The target was the archaeal CRISPR-associated endoribonuclease Cas2 1.

Target sequence: MLHLVVYDISDDGSRARLAKLLEKFGLQRVQYSAFRGELNPNDREVLARQVGKFVRDDRDCIFIIPLCQRCSSTAIVISNTGVELVKEKGVEFV

Starting minibinder sequence: NNLSSSELRRKEVKLAEAVAVAVAKEPGYSRERKYRIAERAWDIFARKYPGLTEEDKRAFRRAFEKALREAESQ

A model of the two together, with the target as the first chain:
């Protein structure tokens, strides 16, 4: 499934390392701080776990957004507050 | 973090606009599908950043539509 990964990472070193990791997963840069490519469910989960270390500032955030052909896809948001899952209708789990 | 609320909102809108531009440029997707994906992206950002306003959504949509026109004219 095609994904867009978008991020705002304050530290230049962490931002560069994140970009290298995204390239290692086969994603290609398409915009300032945006990468695009195919991620199967396993690679998506592995990537989500590995990118957490790049979130070091309370302003840092990473979005893993499926470019969905089906409405049931879930976005993953990684920030200083942890990992959040955002479903189609934006329902928040407590 | 010494940024004002206005400055922080500008960064959040710019991040959302980067997503809008990337979606608009996606080859092989119909215009309708690009709009659907852009709306989903906005909902994700609005949930994460509750300070985003309807004005911010309009700015996002304008950036997306501008990028669509540019992509379609190429």

Every structure below, and every gain, loss or tie in binding, was computed rather than measured.

## I to A at position 44

Swapping I to A at binder position 44 produced looser predicted binding than the starting design, the first incumbent. I44, in helix 2, had rested against target F63, A75 and V86. The variant had no reliable pose, but alanine was probably too small to cover that nonpolar patch.

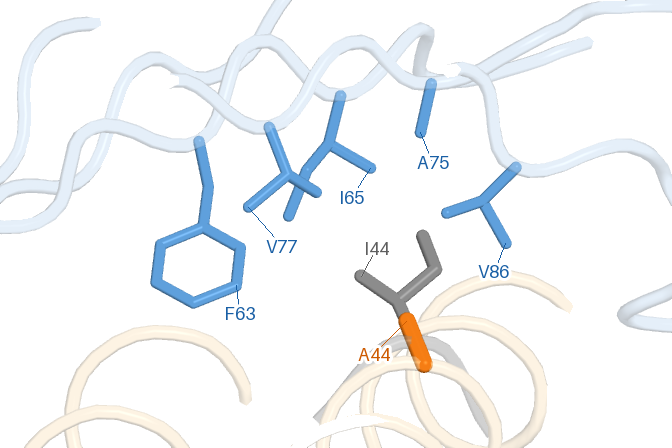
I to A at position 44, overlaid on the incumbent's pose, with the old side chain gray, the new one orange and target F63, I65, A75, V77 and V86 blue. Throughout, dashed lines are the polar contacts of just the one model drawn; only those that persist from model to model count as bonds in the text.

## F to A at position 45

The variant with F to A at position 45 was a weaker predicted binder than the incumbent. In helix 2, the binder's F45 had met target F63. Losing this aromatic pairing may have been the cost, though the variant could not be placed with confidence.

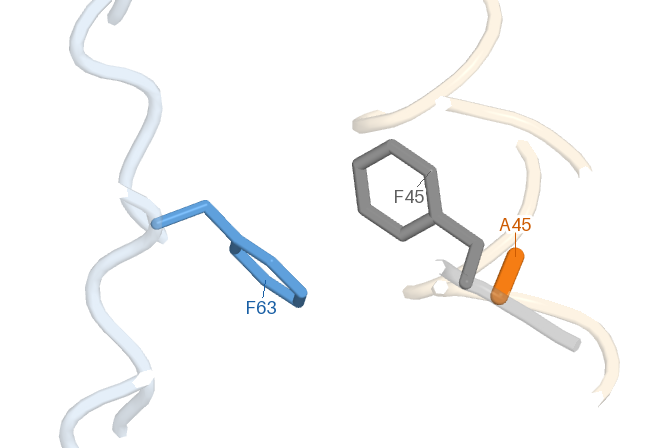
F to A at position 45, overlaid on the incumbent's pose beside target F63.

## K to I at position 48

K to I at position 48 was expected to weaken binding. This helix 2 lysine had lain against target F63 and V77, hydrogen-bonded to S79 and formed a salt bridge with E84. No dependable pose emerged, but isoleucine's inability to make either polar link was a likely cause.

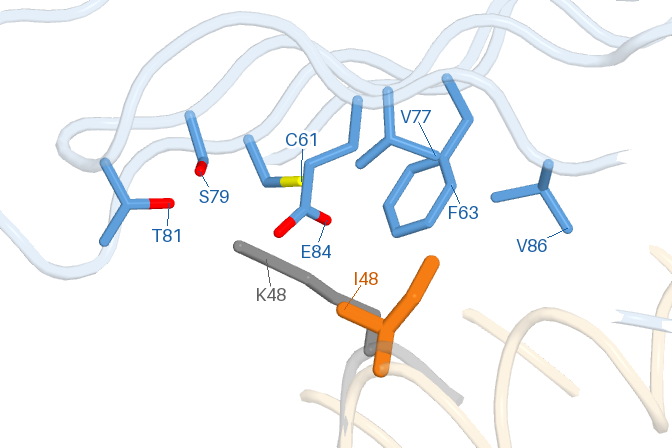
K to I at position 48, overlaid on the incumbent's pose among target F63, V77, S79 and E84.

## F to L at position 45

F to L at position 45 gave looser modelled binding than the incumbent, and an uncertain pose. With both leucine and alanine falling short, the contact with target F63 appeared to need the size or flat face of a ring.

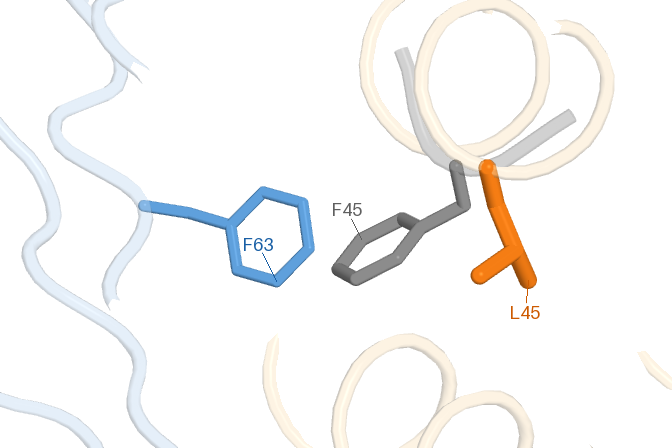
F to L at position 45, overlaid on the incumbent's pose next to target F63.

## V to L at position 19

Set against the incumbent, the variant with V to L at position 19 was predicted to bind more weakly. The valine, in helix 1, had touched target strand residues L4 and V6. The longer leucine may have crowded that spot, though there was no reliable pose to confirm it.

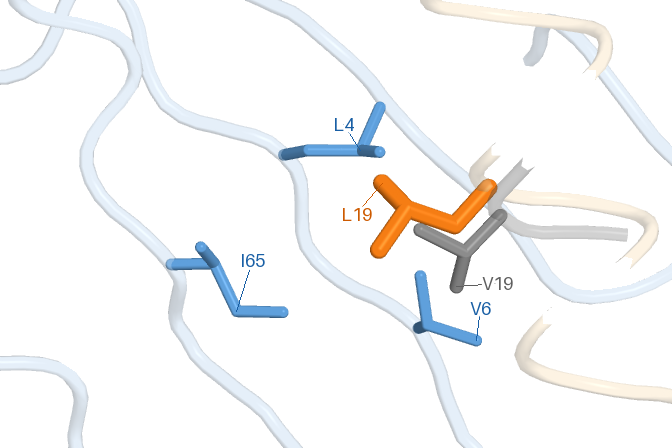
V to L at position 19, with target L4, V6 and I65.

## E to G at position 12

E to G at position 12 was expected to improve binding greatly, and this variant became the incumbent. Neither residue at this helix 1 site kept a steady contact with the target. Elsewhere, binder K11 gained a hydrogen bond to the backbone of target R59, binder V21 reached target V30, and the backbone of binder A22 bonded to target R36. Binder L15 and V19 lost touch with target F63 and V6, respectively. The helix may have settled differently, but no direct contact explained the gain.

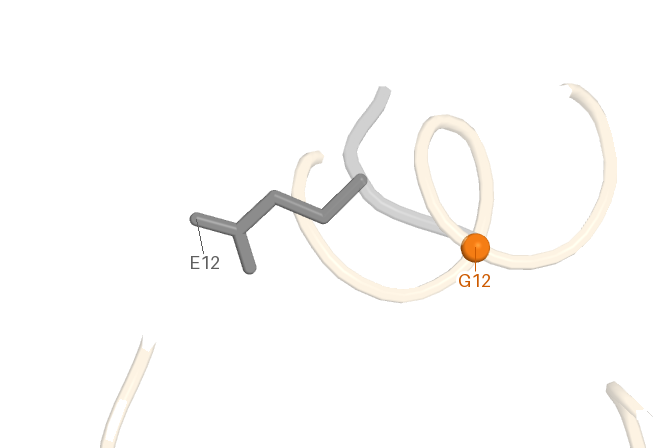
E to G at position 12, with the old binder overlaid on the new pose and no target residue near enough to draw.

## R to L at position 40

R to L at position 40 produced looser predicted binding than the new incumbent. There, this helix 2 arginine had hydrogen-bonded to the backbone of target C68 and Q69 and formed a salt bridge with E88. Leucine merely leaned on target E88, suggesting that the polar links mattered.

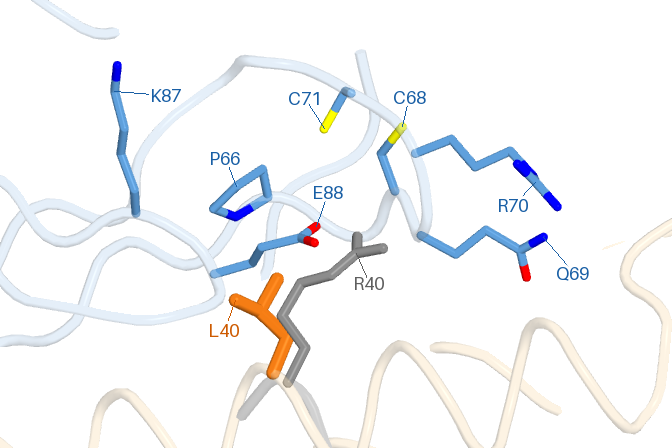
R to L at position 40, with target C68, Q69 and E88.

## R to Q at position 40

The variant with R to Q at position 40 was computed to bind about as well as the incumbent, which stayed. Glutamine gave up arginine's contacts but hydrogen-bonded to the backbone of target K89, while binder I44 picked up target E88. A neutral hydrogen-bonding group apparently could stand in for the charged one.

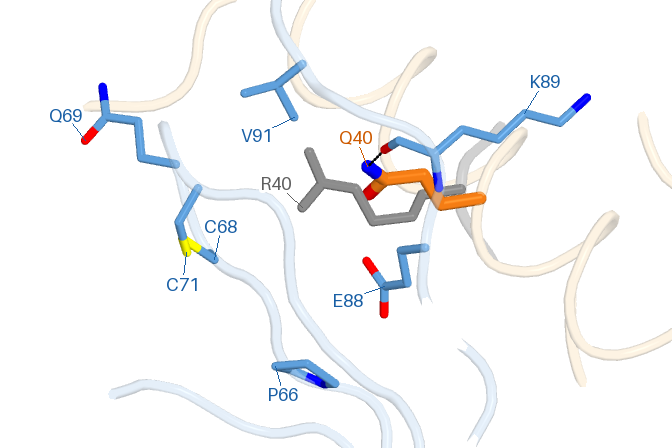
R to Q at position 40, with target C68, Q69, E88 and K89.

## K to L at position 25

K to L at position 25 was expected to improve binding, and the swap joined G12 in the incumbent. The helix 1 lysine had lacked a steady partner, whereas leucine settled against target R36. It plausibly offered a nonpolar surface to the arginine's long side chain while removing a nearby like charge. The gain came despite binder R40 losing its hydrogen bond to target C68 and its salt bridge with E88.

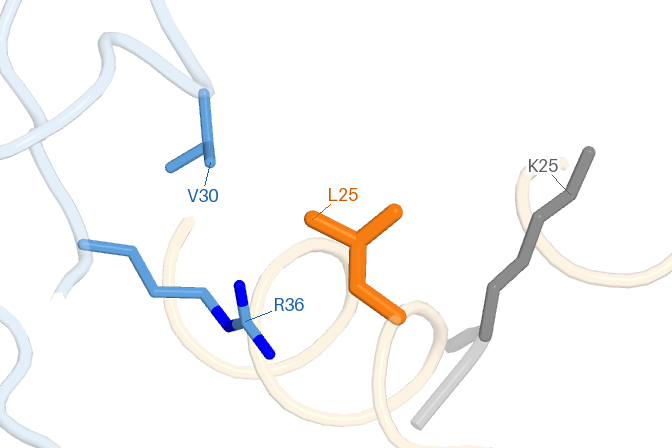
K to L at position 25, with target V30 and R36.

## R to L at position 40, alongside L25

On the updated incumbent, R to L at position 40 produced far looser predicted binding. The arginine had by now shifted to a hydrogen bond with the backbone of target S73, and leucine again only touched target E88. Bonding to the target's backbone seemed to matter even as the partner changed.

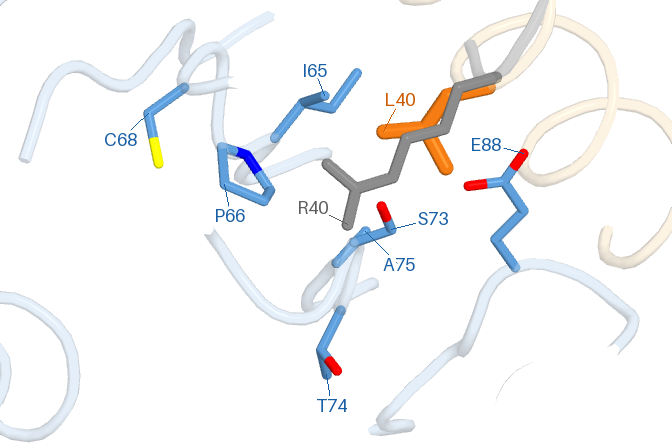
R to L at position 40, with target S73 and E88.

## R to F at position 33

The variant with R to F at position 33 roughly matched the incumbent in predicted binding and was not kept. The helix 2 arginine had bonded to the backbone of target C68 and touched Q69. Phenylalanine lay against both, perhaps offsetting the loss of that bond and another between binder R47 and target K87.

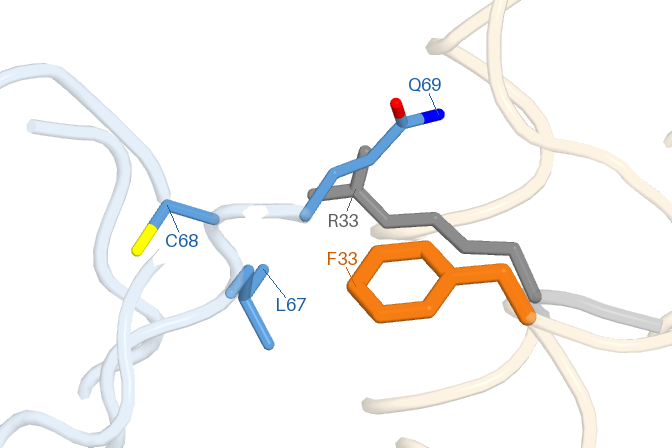
R to F at position 33, with target L67, C68 and Q69.

## A to T at position 18

A to T at position 18 was expected to weaken binding sharply. The helix 1 alanine had sat against target V6. Threonine touched target L4 as well, and binder L25 reached target V30, but binder K11, K14 and V19 lost their respective links to target R59, D8 and L4. A branched, polar side chain probably fitted this close nonpolar site poorly and displaced the helix.

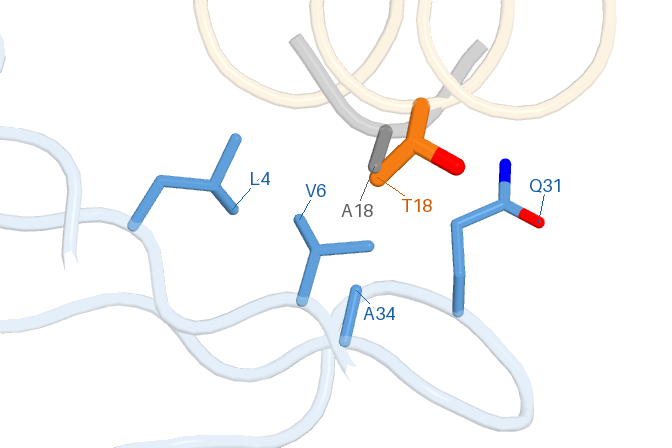
A to T at position 18, with target L4, V6, Q31 and A34.

## L to E at position 25

L to E at position 25 gave looser computed binding than the incumbent. Glutamate stayed against target R36 and even added a salt bridge to it. Since leucine outdid both lysine and glutamate, nonpolar contact seemed worth more here than either charge, perhaps because binder E26 already paired with that arginine.

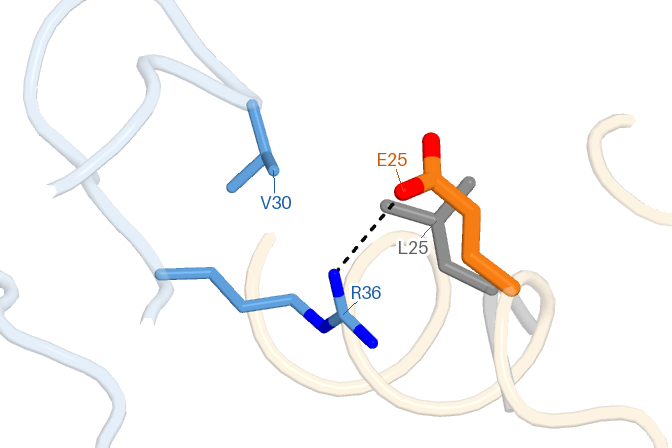
L to E at position 25, with target V30 and R36.

## R to S at position 33

The variant with R to S at position 33 was modelled as about equivalent to the incumbent, which was retained. Serine hydrogen-bonded to target Q69 instead of C68. Binder S30, I37 and R40 gained contacts with that same target loop, while binder A22, R40 and R47 lost others, so the changes may have cancelled out.

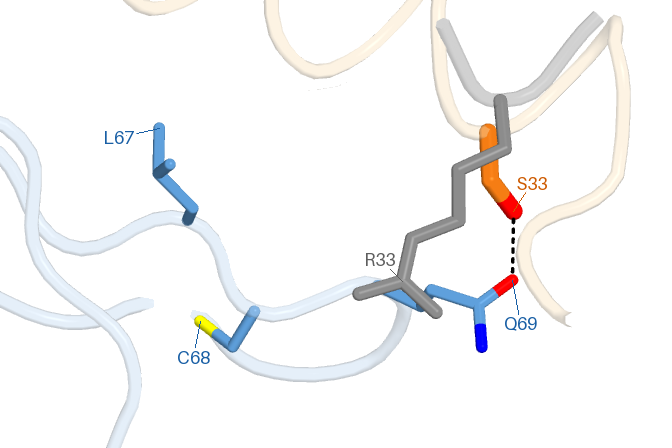
R to S at position 33, with target L67, C68 and Q69.

## R to E at position 47

R to E at position 47 was expected to leave binding much as it was, and was not adopted. This helix 2 position kept touching target V86 but lost its hydrogen bond to the backbone of K87, and binder E7 came near the like-charged target D8. Neither that bond nor the positive charge appeared essential.

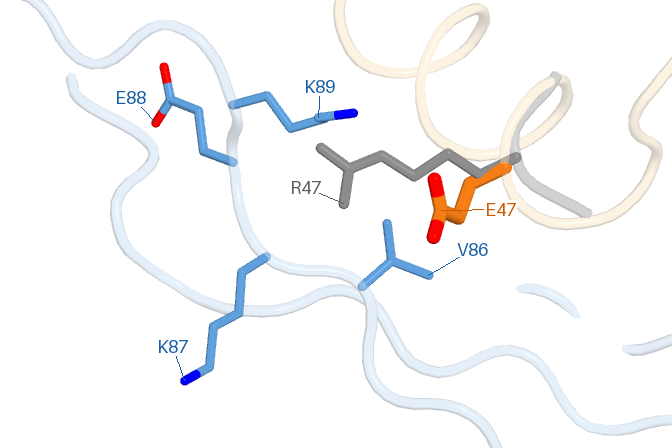
R to E at position 47, with target V86, K87, E88 and K89.

## R to V at position 40

R to V at position 40 produced looser predicted binding than the incumbent. Like leucine, valine traded the hydrogen bond to target S73 for simple contact with E88, strengthening the case for a polar side chain here.

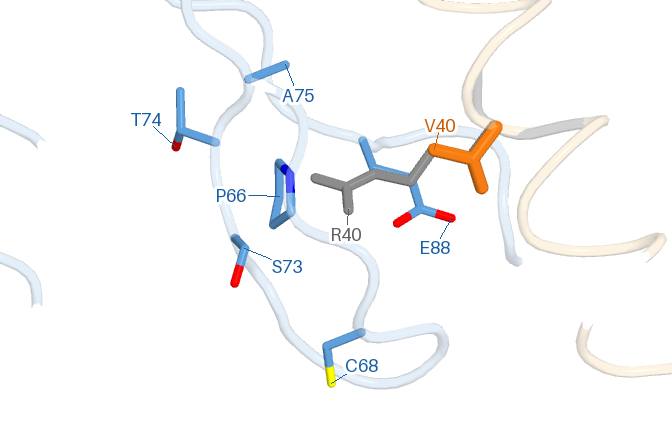
R to V at position 40, with target S73 and E88.

## E to R at position 26

The variant with E to R at position 26 was a far weaker predicted binder than the incumbent. From the loop between the helices, the glutamate had touched target L2 and formed a salt bridge with R36. Reversing the charge probably turned attraction into repulsion, although no trustworthy pose was obtained.

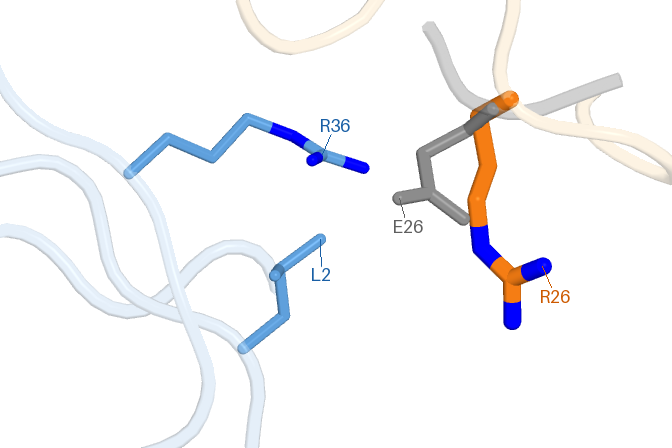
E to R at position 26, overlaid on the incumbent's pose beside target L2 and R36.

## I to L at position 44

I to L at position 44 was expected to weaken binding. Leucine kept isoleucine's contacts with target F63, I65, A75 and V86 and added V77. However, binder K14 lost its salt bridge with target D8, and binder R47 its hydrogen bond to target K87. Together with the alanine variant, this suggested that the patch was sensitive to both size and branching.

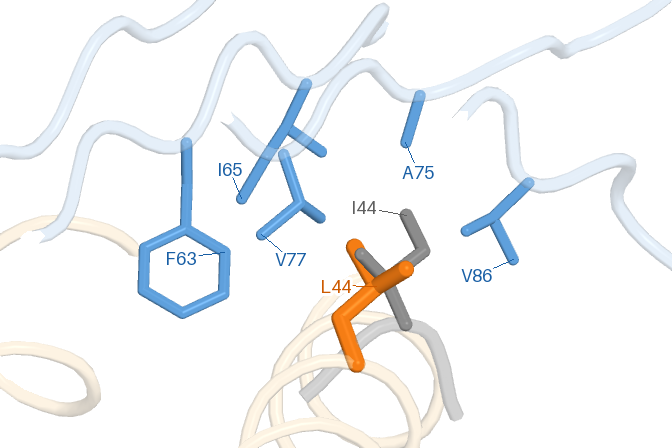
I to L at position 44, with target F63, I65, A75, V77 and V86.

## E to R at position 17

E to R at position 17 gave about the same predicted binding as the incumbent and was not kept. The helix 1 glutamate had only grazed target Q31, and arginine found no lasting partner, consistent with a peripheral site. Binder R40 exchanged its bond to target S73 for a salt bridge with E88, and binder E7 approached the like-charged target D8.

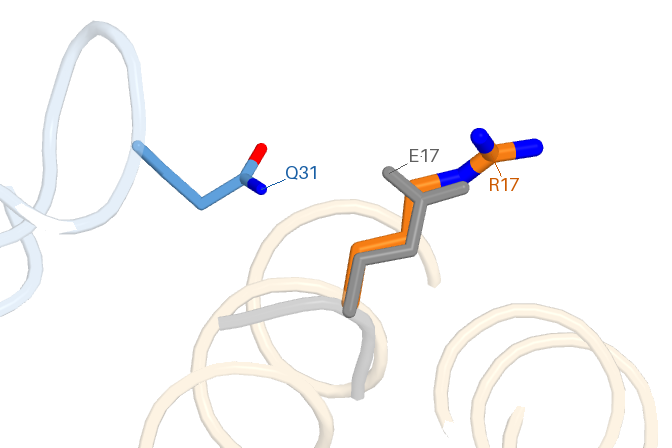
E to R at position 17, with target Q31.

## The final design

The best design carried E to G at position 12 and K to L at position 25. It had a confidently modelled interface and was predicted to bind far better than the start.

Final sequence: NNLSSSELRRKGVKLAEAVAVAVALEPGYSRERKYRIAERAWDIFARKYPGLTEEDKRAFRRAFEKALREAESQ

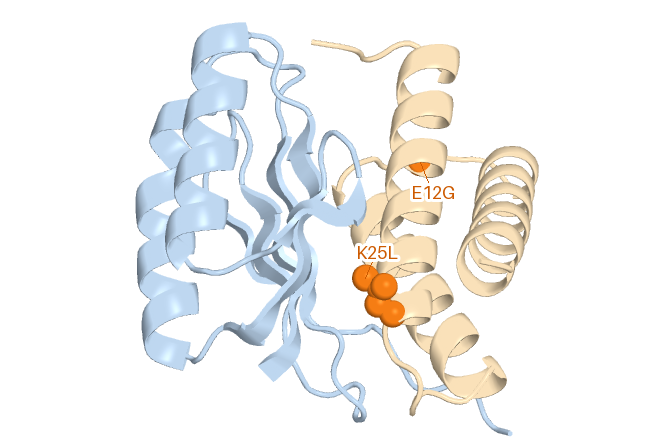
The final complex, with the target pale blue, the binder pale orange and the swaps at positions 12 and 25 as orange spheres.

## What the target wanted

The predictions favored a close nonpolar fit along the target's strands. Binder A18 and V19 covered target V6 and L4, and enlarging either was unfavorable. Around target F63, the binder did best with branched I44 and aromatic F45, where even leucine was a poorer substitute.

Around that core, the predictions favored lysine at binder position 48 for target S79 and E84, and a hydrogen-bonding arginine or glutamine at position 40. Target R36 was best met by acidic E26 and nonpolar L25 on the binder. Glycine at position 12 helped for reasons that remained unclear, while positions 17, 33 and 47 tolerated the swaps tried.

The changes to avoid were added bulk at binder positions 18 and 19, smaller or reshaped side chains at 44 and 45, aliphatic residues at 40 and 48, either charge at 25, and a positive charge at 26.